# Shaping a nanobody against a halobacterial output domain

The target was a halobacterial output domain-containing protein from Haloprofundus, and the sequence used may represent a single domain of it.

Target sequence: MDDSAAALSESAVHAARWDESTPPSTAAAVAVAEAKGVDPTEMKQLYRFVDPDALDALFVDRSAASVAFGLSGYEVLVTSAGDVFVFDEHTERVR

Starting nanobody: DVQLVESGGGLVQPGGSLRLSCAASGFTSGIVATGWFRQAPGKEREFIGAISIRTGQIFYAVSVKGRFTISRDNSKNTLYLQMNSLRPEDTAVYYCAAVEKRRRPGDFKIYWGQGTLVTVSS

A model of the two together, with the target as the first chain:
């Protein structure tokens, strides 16, 4: 049970998992799509902004413990432990 | 052959700034990302940030987000790391890296530069 994962899940607007069948890039795009409430057609547009080769490669070496990036107005956090957290950038910016 | 040569390391005081450069050559079409890692004495190598060659998307480690900025010269020869608000825990050897996608899904190779030392100390 990861303490940091539990704390981040509490503050995230959406959370998901990645694994060998669902790589980090796919999990991130799906999680943001679910947070936005978009259908599969709009998922294709999200994939244009996520480079799966670049993102997924960062986790092969295991030296990237946590990676943050912006996607479609959300902040996404991906961990080497298999977590994907989506944070509403609007909520943080508005404060 | 992929070659990466870092420069710009040195001694800087806490709160200071430093800009690292990485001269890159020999990139093949298989290189998908380039970025920075660091290794402090006695610690494992730590991801700093990377930029996608194809899309320009930038990824940062949480520990440096907001303080470090990655950029790439549009002429494609040089990757930069701008480090601001430096702290003693940023002391490390900083490595430029390039990531090659291999033929099989999920198969990547990382090329490393020789490293440049950054020391943050009063």
């Amino acid at each position: 049970m990861d303490d940091s994962a539990a704390a981040l899940s509490e503050s995230a607007v959406h959370a998901a998992r990645w694994d060998e069948s669902t790589p980090p890039s796919t999990a991130a795009a799906v999680a943001v799509a679910e947070a936005k409430g978009v259908d599969p057609t709009e998922m294709k547009q999200l994939y244009r902004f996520v480079d799966p080769d670049a993102l997924d490669a960062l986790f092969v070496d295991r030296s990237a413990a946590s990676v943050a990036f912006g996607l479609s107005g959300y902040e996404v956090l991906v961990t080497s432990a298999g977590d994907v957290f989506v944070f509403d950038e609007h909520t943080e910016r508005v404060r | 052959d992929v070659q990466l040569v870092e420069s710009g390391g040195g001694l800087v005081q806490p709160g200071g700034s430093l800009r690292l450069s990485c001269a890159a050559s020999g990139f093949t079409s298989g290189i998908v990302a380039t970025g920075w890692f660091r290794q402090a004495p006695g610690k494992e190598r730590e991801f700093i940030g990377a930029i996608s060659i194809r899309t320009g998307q930038i990824f940062y480690a949480v520990s440096v987000k907001g303080r470090f900025t990655i950029s790439r010269d549009n002429s494609k020869n040089t990757l930069y790391l701008q480090m601001n608000s430096l702290r003693p825990e940023d002391t490390a050897v900083y490595y430029c890296a390039a990531v090659e996608k291999r033929r099989r899904p999920g198969d990547f190779k990382i090329y490393w530069g020789q490293g440049t030392l950054v020391t943050v100390s009063s």

The site combined a helical stretch of the target, from Arg48 to Val60, with neighboring loops and strands. It offered both acidic side chains (Asp51, Asp53) and hydrophobic ones (Leu55, Leu58, Val67, Phe69). Numbering runs sequentially along each chain and follows no antibody scheme.

All structures, and every gain, loss or tie in binding, were computed rather than measured. Each mutant was made from and compared with the working design, the best one up to that point.

## S52T + R54A

In the binder's CDR2, Ser52 hydrogen-bonded to target Asp51, while Arg54 only brushed target Val50, Asp51 and Pro52. With threonine and alanine in their places, computed binding went down. No reliable pose emerged, and neither swap could be blamed individually.

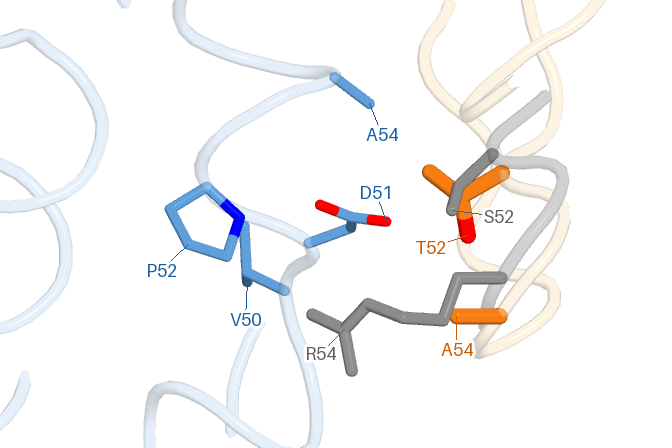
S52T + R54A near target Val50, Asp51, Pro52 and Ala54, with old side chains in gray, new ones in orange and target residues in blue. Here and below, any dashes link polar atoms that lie close in one sampled model; the text goes by what most predictions agree on, which may be fewer bonds.

## I58W + F59R

Binder Ile58, which grazed target Ala68 and Phe69, became tryptophan. Its neighbor Phe59, which lay against target Leu55, Leu58, Val67 and Phe69, became arginine. The pair was computed to be strongly unfavorable, and the complex could not be modelled with confidence. Putting a charge into a hydrophobic patch was a plausible cause, though the bulky tryptophan may have contributed.

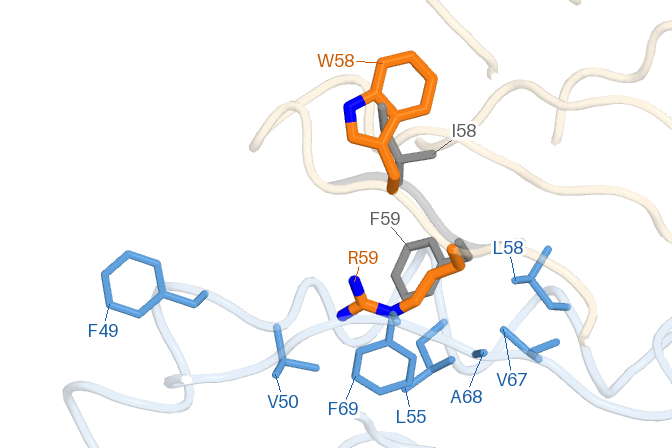
I58W + F59R laid onto the earlier design's pose, near target Leu55, Leu58, Val67 and Phe69.

## V32N

This swap put asparagine where binder Val32, in CDR1, rested on target Asp53. Computed binding fell, and the pose became uncertain. The position may prefer a nonpolar side chain despite its acidic neighbor.

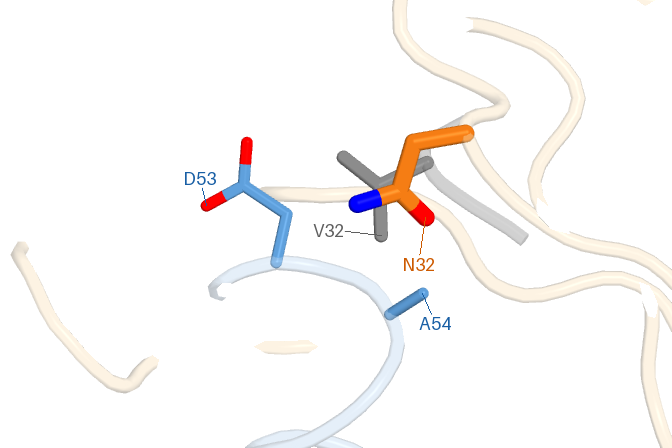
V32N beside target Asp53 and Ala54.

## I58L

Binder Ile58, at the fringe of target Ala68 and Phe69, was exchanged for its isomer leucine. Computed binding went up, and the mutant became the working design. Leu58 touched the same two residues just as lightly, so the contacts did not explain the gain.

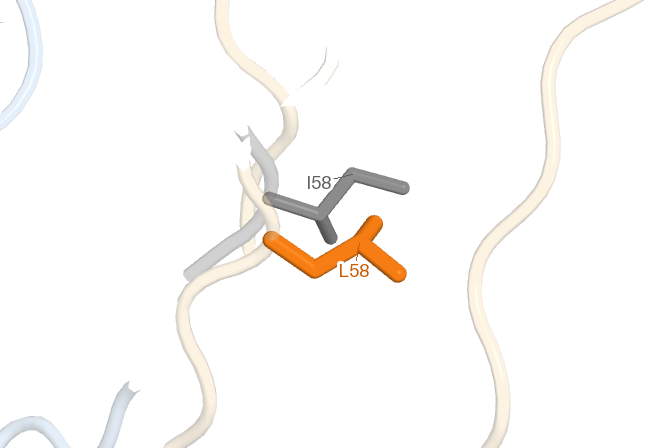
I58L, with no target residue close enough to be drawn.

## G106A

Alanine added a methyl group at binder Gly106, a CDR3 residue that skimmed target Val60. Computed binding stayed about level, and the swap was not kept. Ala106 had no steady target contact, and binder Gln57 lost its hydrogen bond to the backbone of target Asp51 without evident net cost.

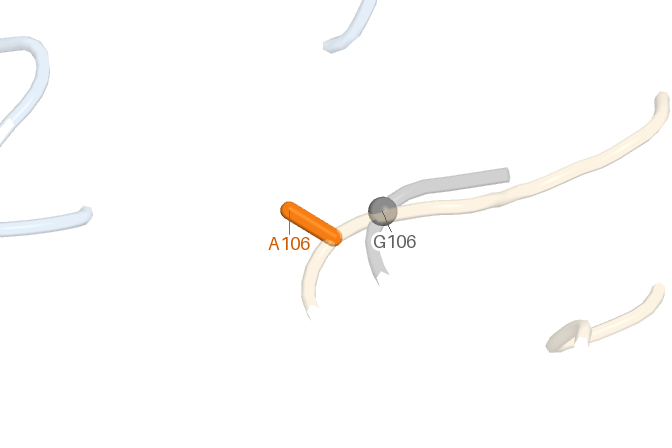
G106A, with no target residue near enough to show.

## A33L + S52W

Two small binder residues were enlarged: Ala33, which sat against target Ala54, and Ser52, the hydrogen-bond partner of target Asp51. Computed binding dropped steeply. There was no dependable pose to inspect, but crowding at one or both positions was a reasonable inference.

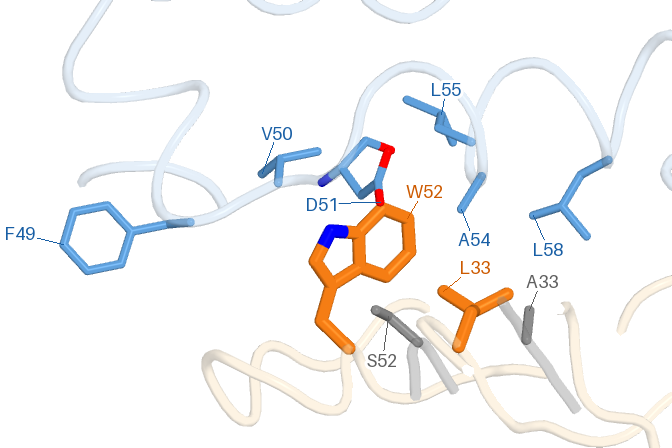
A33L + S52W near target Asp51, Ala54, Leu55 and Leu58.

## K101H

Histidine replaced binder Lys101, which reached from CDR3 to lean on target Asp53 and form a salt bridge with it. The swap was computed to be unfavorable. His101 still touched the aspartate, but with a hydrogen bond in place of the salt bridge. Histidine is mostly uncharged at neutral pH, so the missing charge probably mattered.

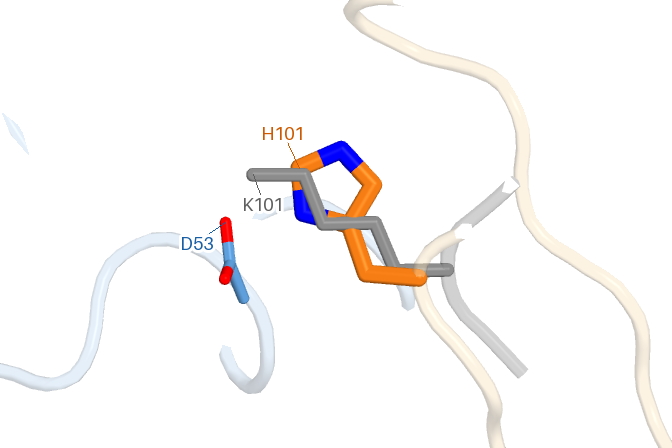
K101H beside target Asp53.

## R54Y + F108W

Binder Arg54, in faint contact with target Val50, Asp51 and Pro52, became tyrosine. Binder Phe108, which covered target Asp53, Ala57 and Val60, became tryptophan. Together they lowered computed binding. Tyr54 only brushed target Asp51, Trp108 kept the same partners, and binder Thr55 gained packing against target Asp51. These contacts gave no clear reason for the decline.

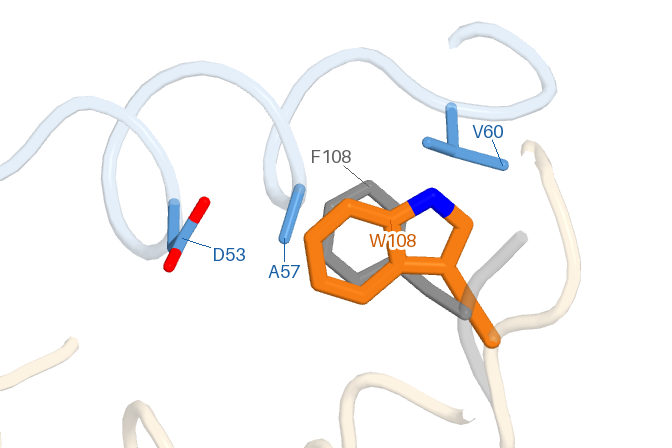
F108W with target Asp53, Ala57 and Val60.

## Q57L

In the working design, binder Gln57 hydrogen-bonded to the backbone of target Asp51. Leucine in its place was computed to be favorable and was carried forward. Leu57 settled against target Val50 and Phe69, while binder Arg54 gained a hydrogen bond to the backbone of target Arg48. Burying nonpolar surface likely paid more than the old hydrogen bond, which water could also have supplied.

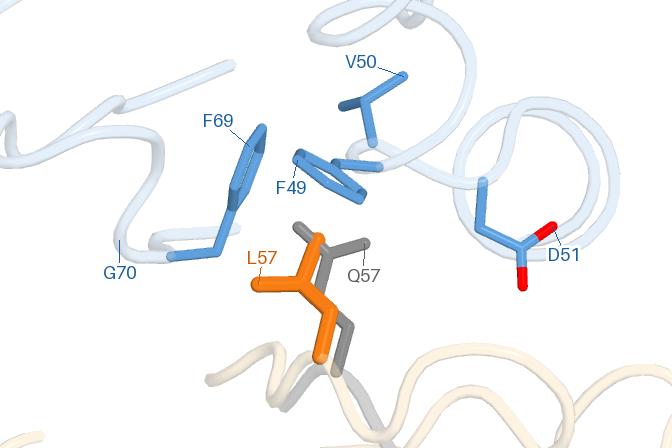
Q57L among target Phe49, Val50, Asp51 and Phe69.

## A33I

Binder Ala33, whose methyl group met target Ala54, grew to isoleucine. Computed binding went down. Ile33 reached target Leu58 as well as Ala54, but binder Phe108 lost its packing on target Asp53. The branched side chain may have wedged the surfaces apart, a reminder that an extra contact need not improve a fit.

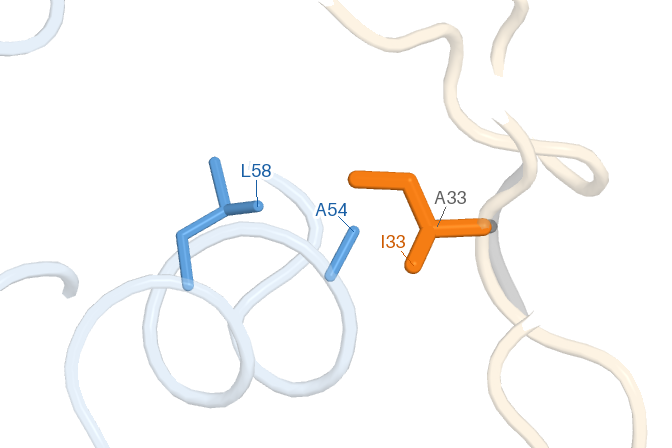
A33I next to target Ala54 and Leu58.

## S52T + L57V

This mutant put beta-branched residues at binder Ser52, which bonded to target Asp51, and binder Leu57, which lay on target Val50 and Phe69. A large fall in computed binding followed, with no trustworthy pose. Both mutants containing Thr52 had now fared poorly, casting suspicion on its extra methyl group, although neither isolated it.

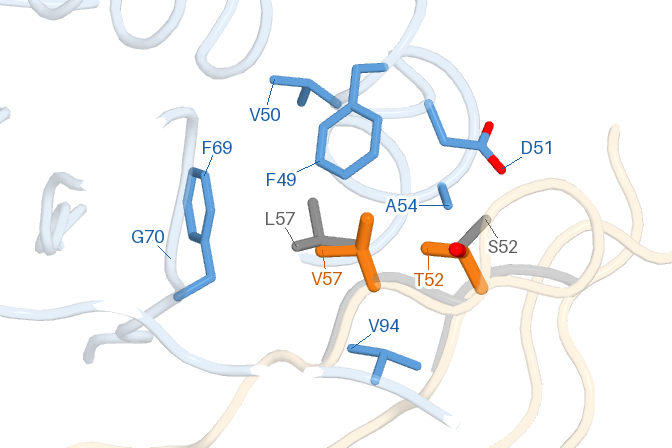
S52T + L57V near target Phe49, Val50, Asp51 and Phe69.

## I110R

Arginine replaced binder Ile110, a CDR3 residue that scarcely reached target Ser63. The swap was computed to be roughly neutral and was left behind. Arg110 formed a salt bridge with target Asp61 and a hydrogen bond to the backbone of target Ala57, while binder Phe108 lost its packing on target Asp53. That loss, or the cost of stripping water from the charges, may have offset the new bonds.

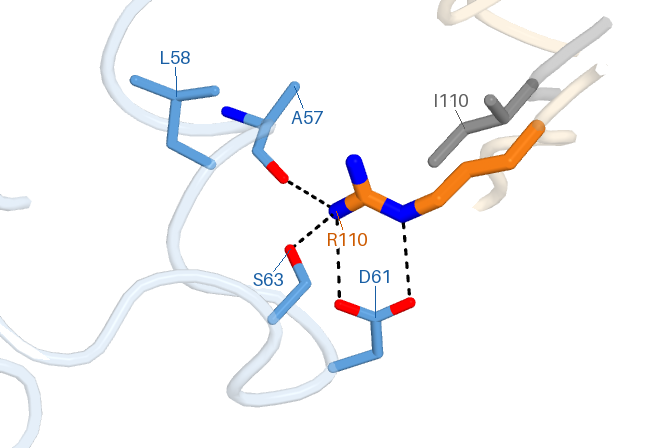
I110R with target Ala57, Leu58, Asp61 and Ser63.

## R54K + V99I

Both swaps were conservative. Binder Arg54 hydrogen-bonded to the backbone of target Arg48, and binder Val99, in CDR3, grazed target Ala57. Computed binding rose, and the pair joined the working design. Lys54 lacked the hydrogen bond and only brushed target Asp51, Ile99 lightly touched target Ala57 and Leu58, and binder Ala33 lost its packing on target Ala54. The contacts neither explained the gain nor showed which swap produced it.

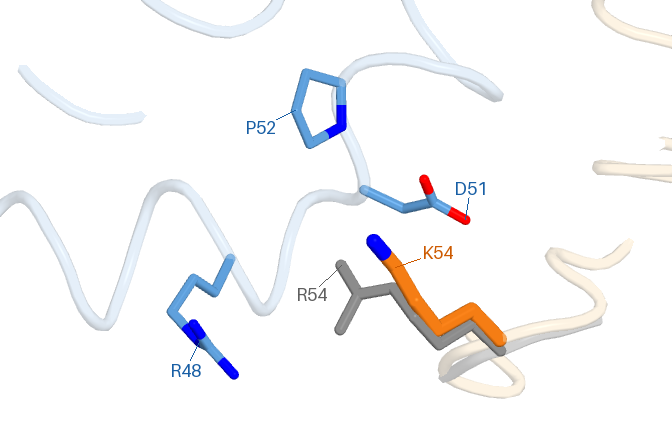
R54K near target Arg48, Asp51 and Pro52.

## S52F

Phenylalanine replaced binder Ser52, which still nestled against target Asp51 and hydrogen-bonded to it. This single swap was computed to be highly unfavorable, leaving no well-defined pose. The ring could not replace the hydroxyl's hydrogen bond and was probably too large for the space.

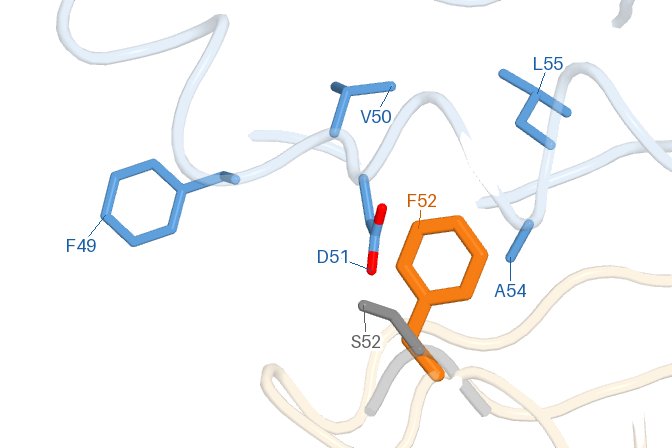
S52F among target Phe49, Val50, Asp51, Ala54 and Leu55.

## L57V

Binder Leu57, resting on target Val50 and Phe69, was shortened to valine, this time alone. Computed binding hardly moved, and leucine stayed. Val57 packed against target Phe49 instead, suggesting that either aliphatic side chain could find a nonpolar partner. This also pointed toward S52T as the main problem in S52T + L57V, although the working design had since changed.

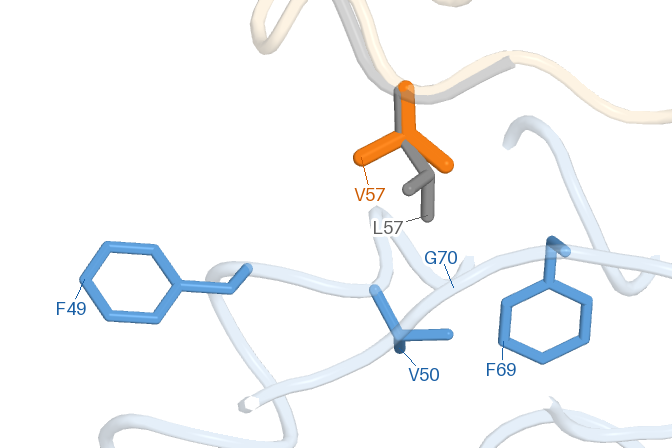
L57V with target Phe49, Val50, Phe69 and Gly70.

## T34P + I110F

Binder Thr34, a CDR1 residue without steady target contact, became proline, and binder Ile110, at the edge of target Ser63, became phenylalanine. Computed binding went up, and both swaps were kept. Pro34 also lacked steady contact, and Phe110 only skimmed target Ala57 and Ser63. Elsewhere, binder Ala33, Val62 and Ile99 gained packing on target Ala54, Leu77 and Ala57, respectively. One or both swaps may have acted indirectly, by adjusting how the nanobody sat.

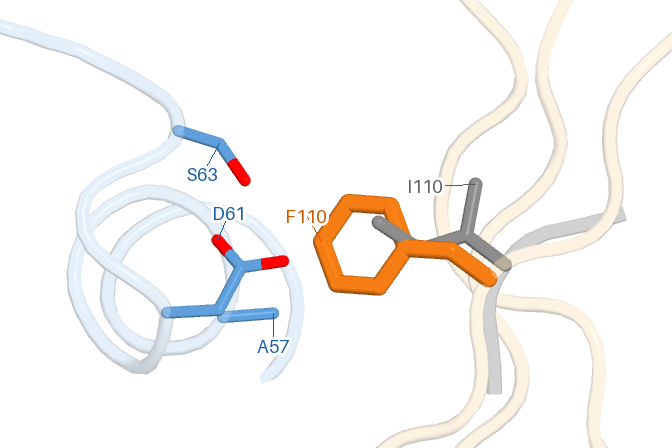
I110F near target Ala57, Asp61 and Ser63.

## F59P

Proline replaced binder Phe59, whose ring now spanned target Ala54, Leu55, Leu58, Val67 and Phe69. Computed binding went down sharply. Pro59 retained target Leu58, Val67 and Phe69 but no longer reached Ala54 or Leu55. Binder Ala33 also lost its packing on target Ala54, and binder Val62 traded target Leu77 for packing and a backbone hydrogen bond with target Ser66. Proline probably underfilled the hydrophobic patch, and it may have distorted the binder's backbone too.

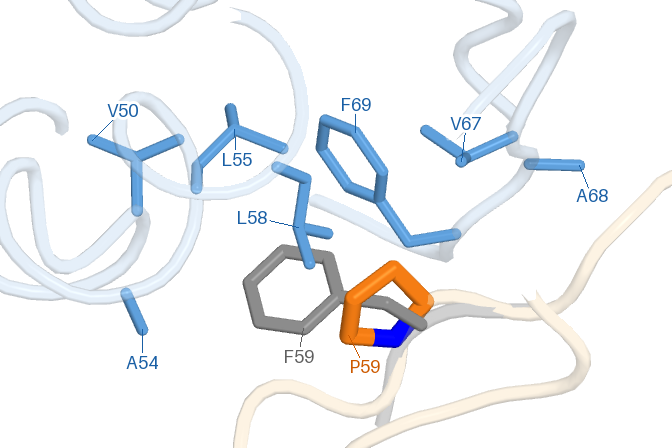
F59P among target Ala54, Leu55, Leu58, Val67 and Phe69.

## The resulting design

The best design was the one reached with T34P + I110F. It carried T34P + R54K + Q57L + I58L + V99I + I110F, had a confidently predicted interface, and far surpassed the starting nanobody in computed binding.

Final sequence: DVQLVESGGGLVQPGGSLRLSCAASGFTSGIVAPGWFRQAPGKEREFIGAISIKTGLLFYAVSVKGRFTISRDNSKNTLYLQMNSLRPEDTAVYYCAAIEKRRRPGDFKFYWGQGTLVTVSS

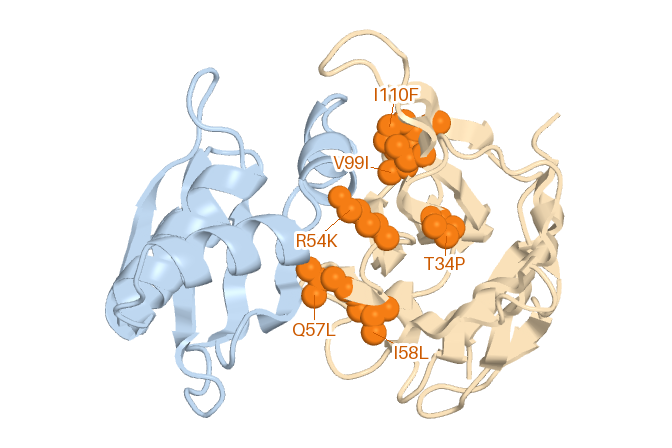
The whole final complex, with the target in pale blue, the binder in pale orange and the side chains that differ from the start as orange spheres.

## What this target wants from a binder

The predictions favored a hydrophobic center. Binder Phe59 bridged the target's helical and strand surfaces, and an aliphatic residue at binder position 57, leucine or about equally valine, met the patch around target Phe49, Val50 and Phe69. Binder Phe108 covered target Asp53, Ala57 and Val60. In the binder's framework, Phe37 and Phe47 added packing and Tyr60 made a backbone hydrogen bond with target Ala68, though these were never varied.

At the target's acidic residues, the predictions favored specific partners: the small hydroxyl side chain of binder Ser52 for Asp51, and the positive charge of binder Lys101 for Asp53. They also preferred valine at binder position 32, alanine at 33 and leucine at 58. Binder Lys54 with Ile99, and Pro34 with Phe110, were supported only as pairs.

The predictions argued against adding bulk at binder positions 33 and 52, putting polar asparagine at 32, removing the charge at 101, or giving up the aromatic ring at 59.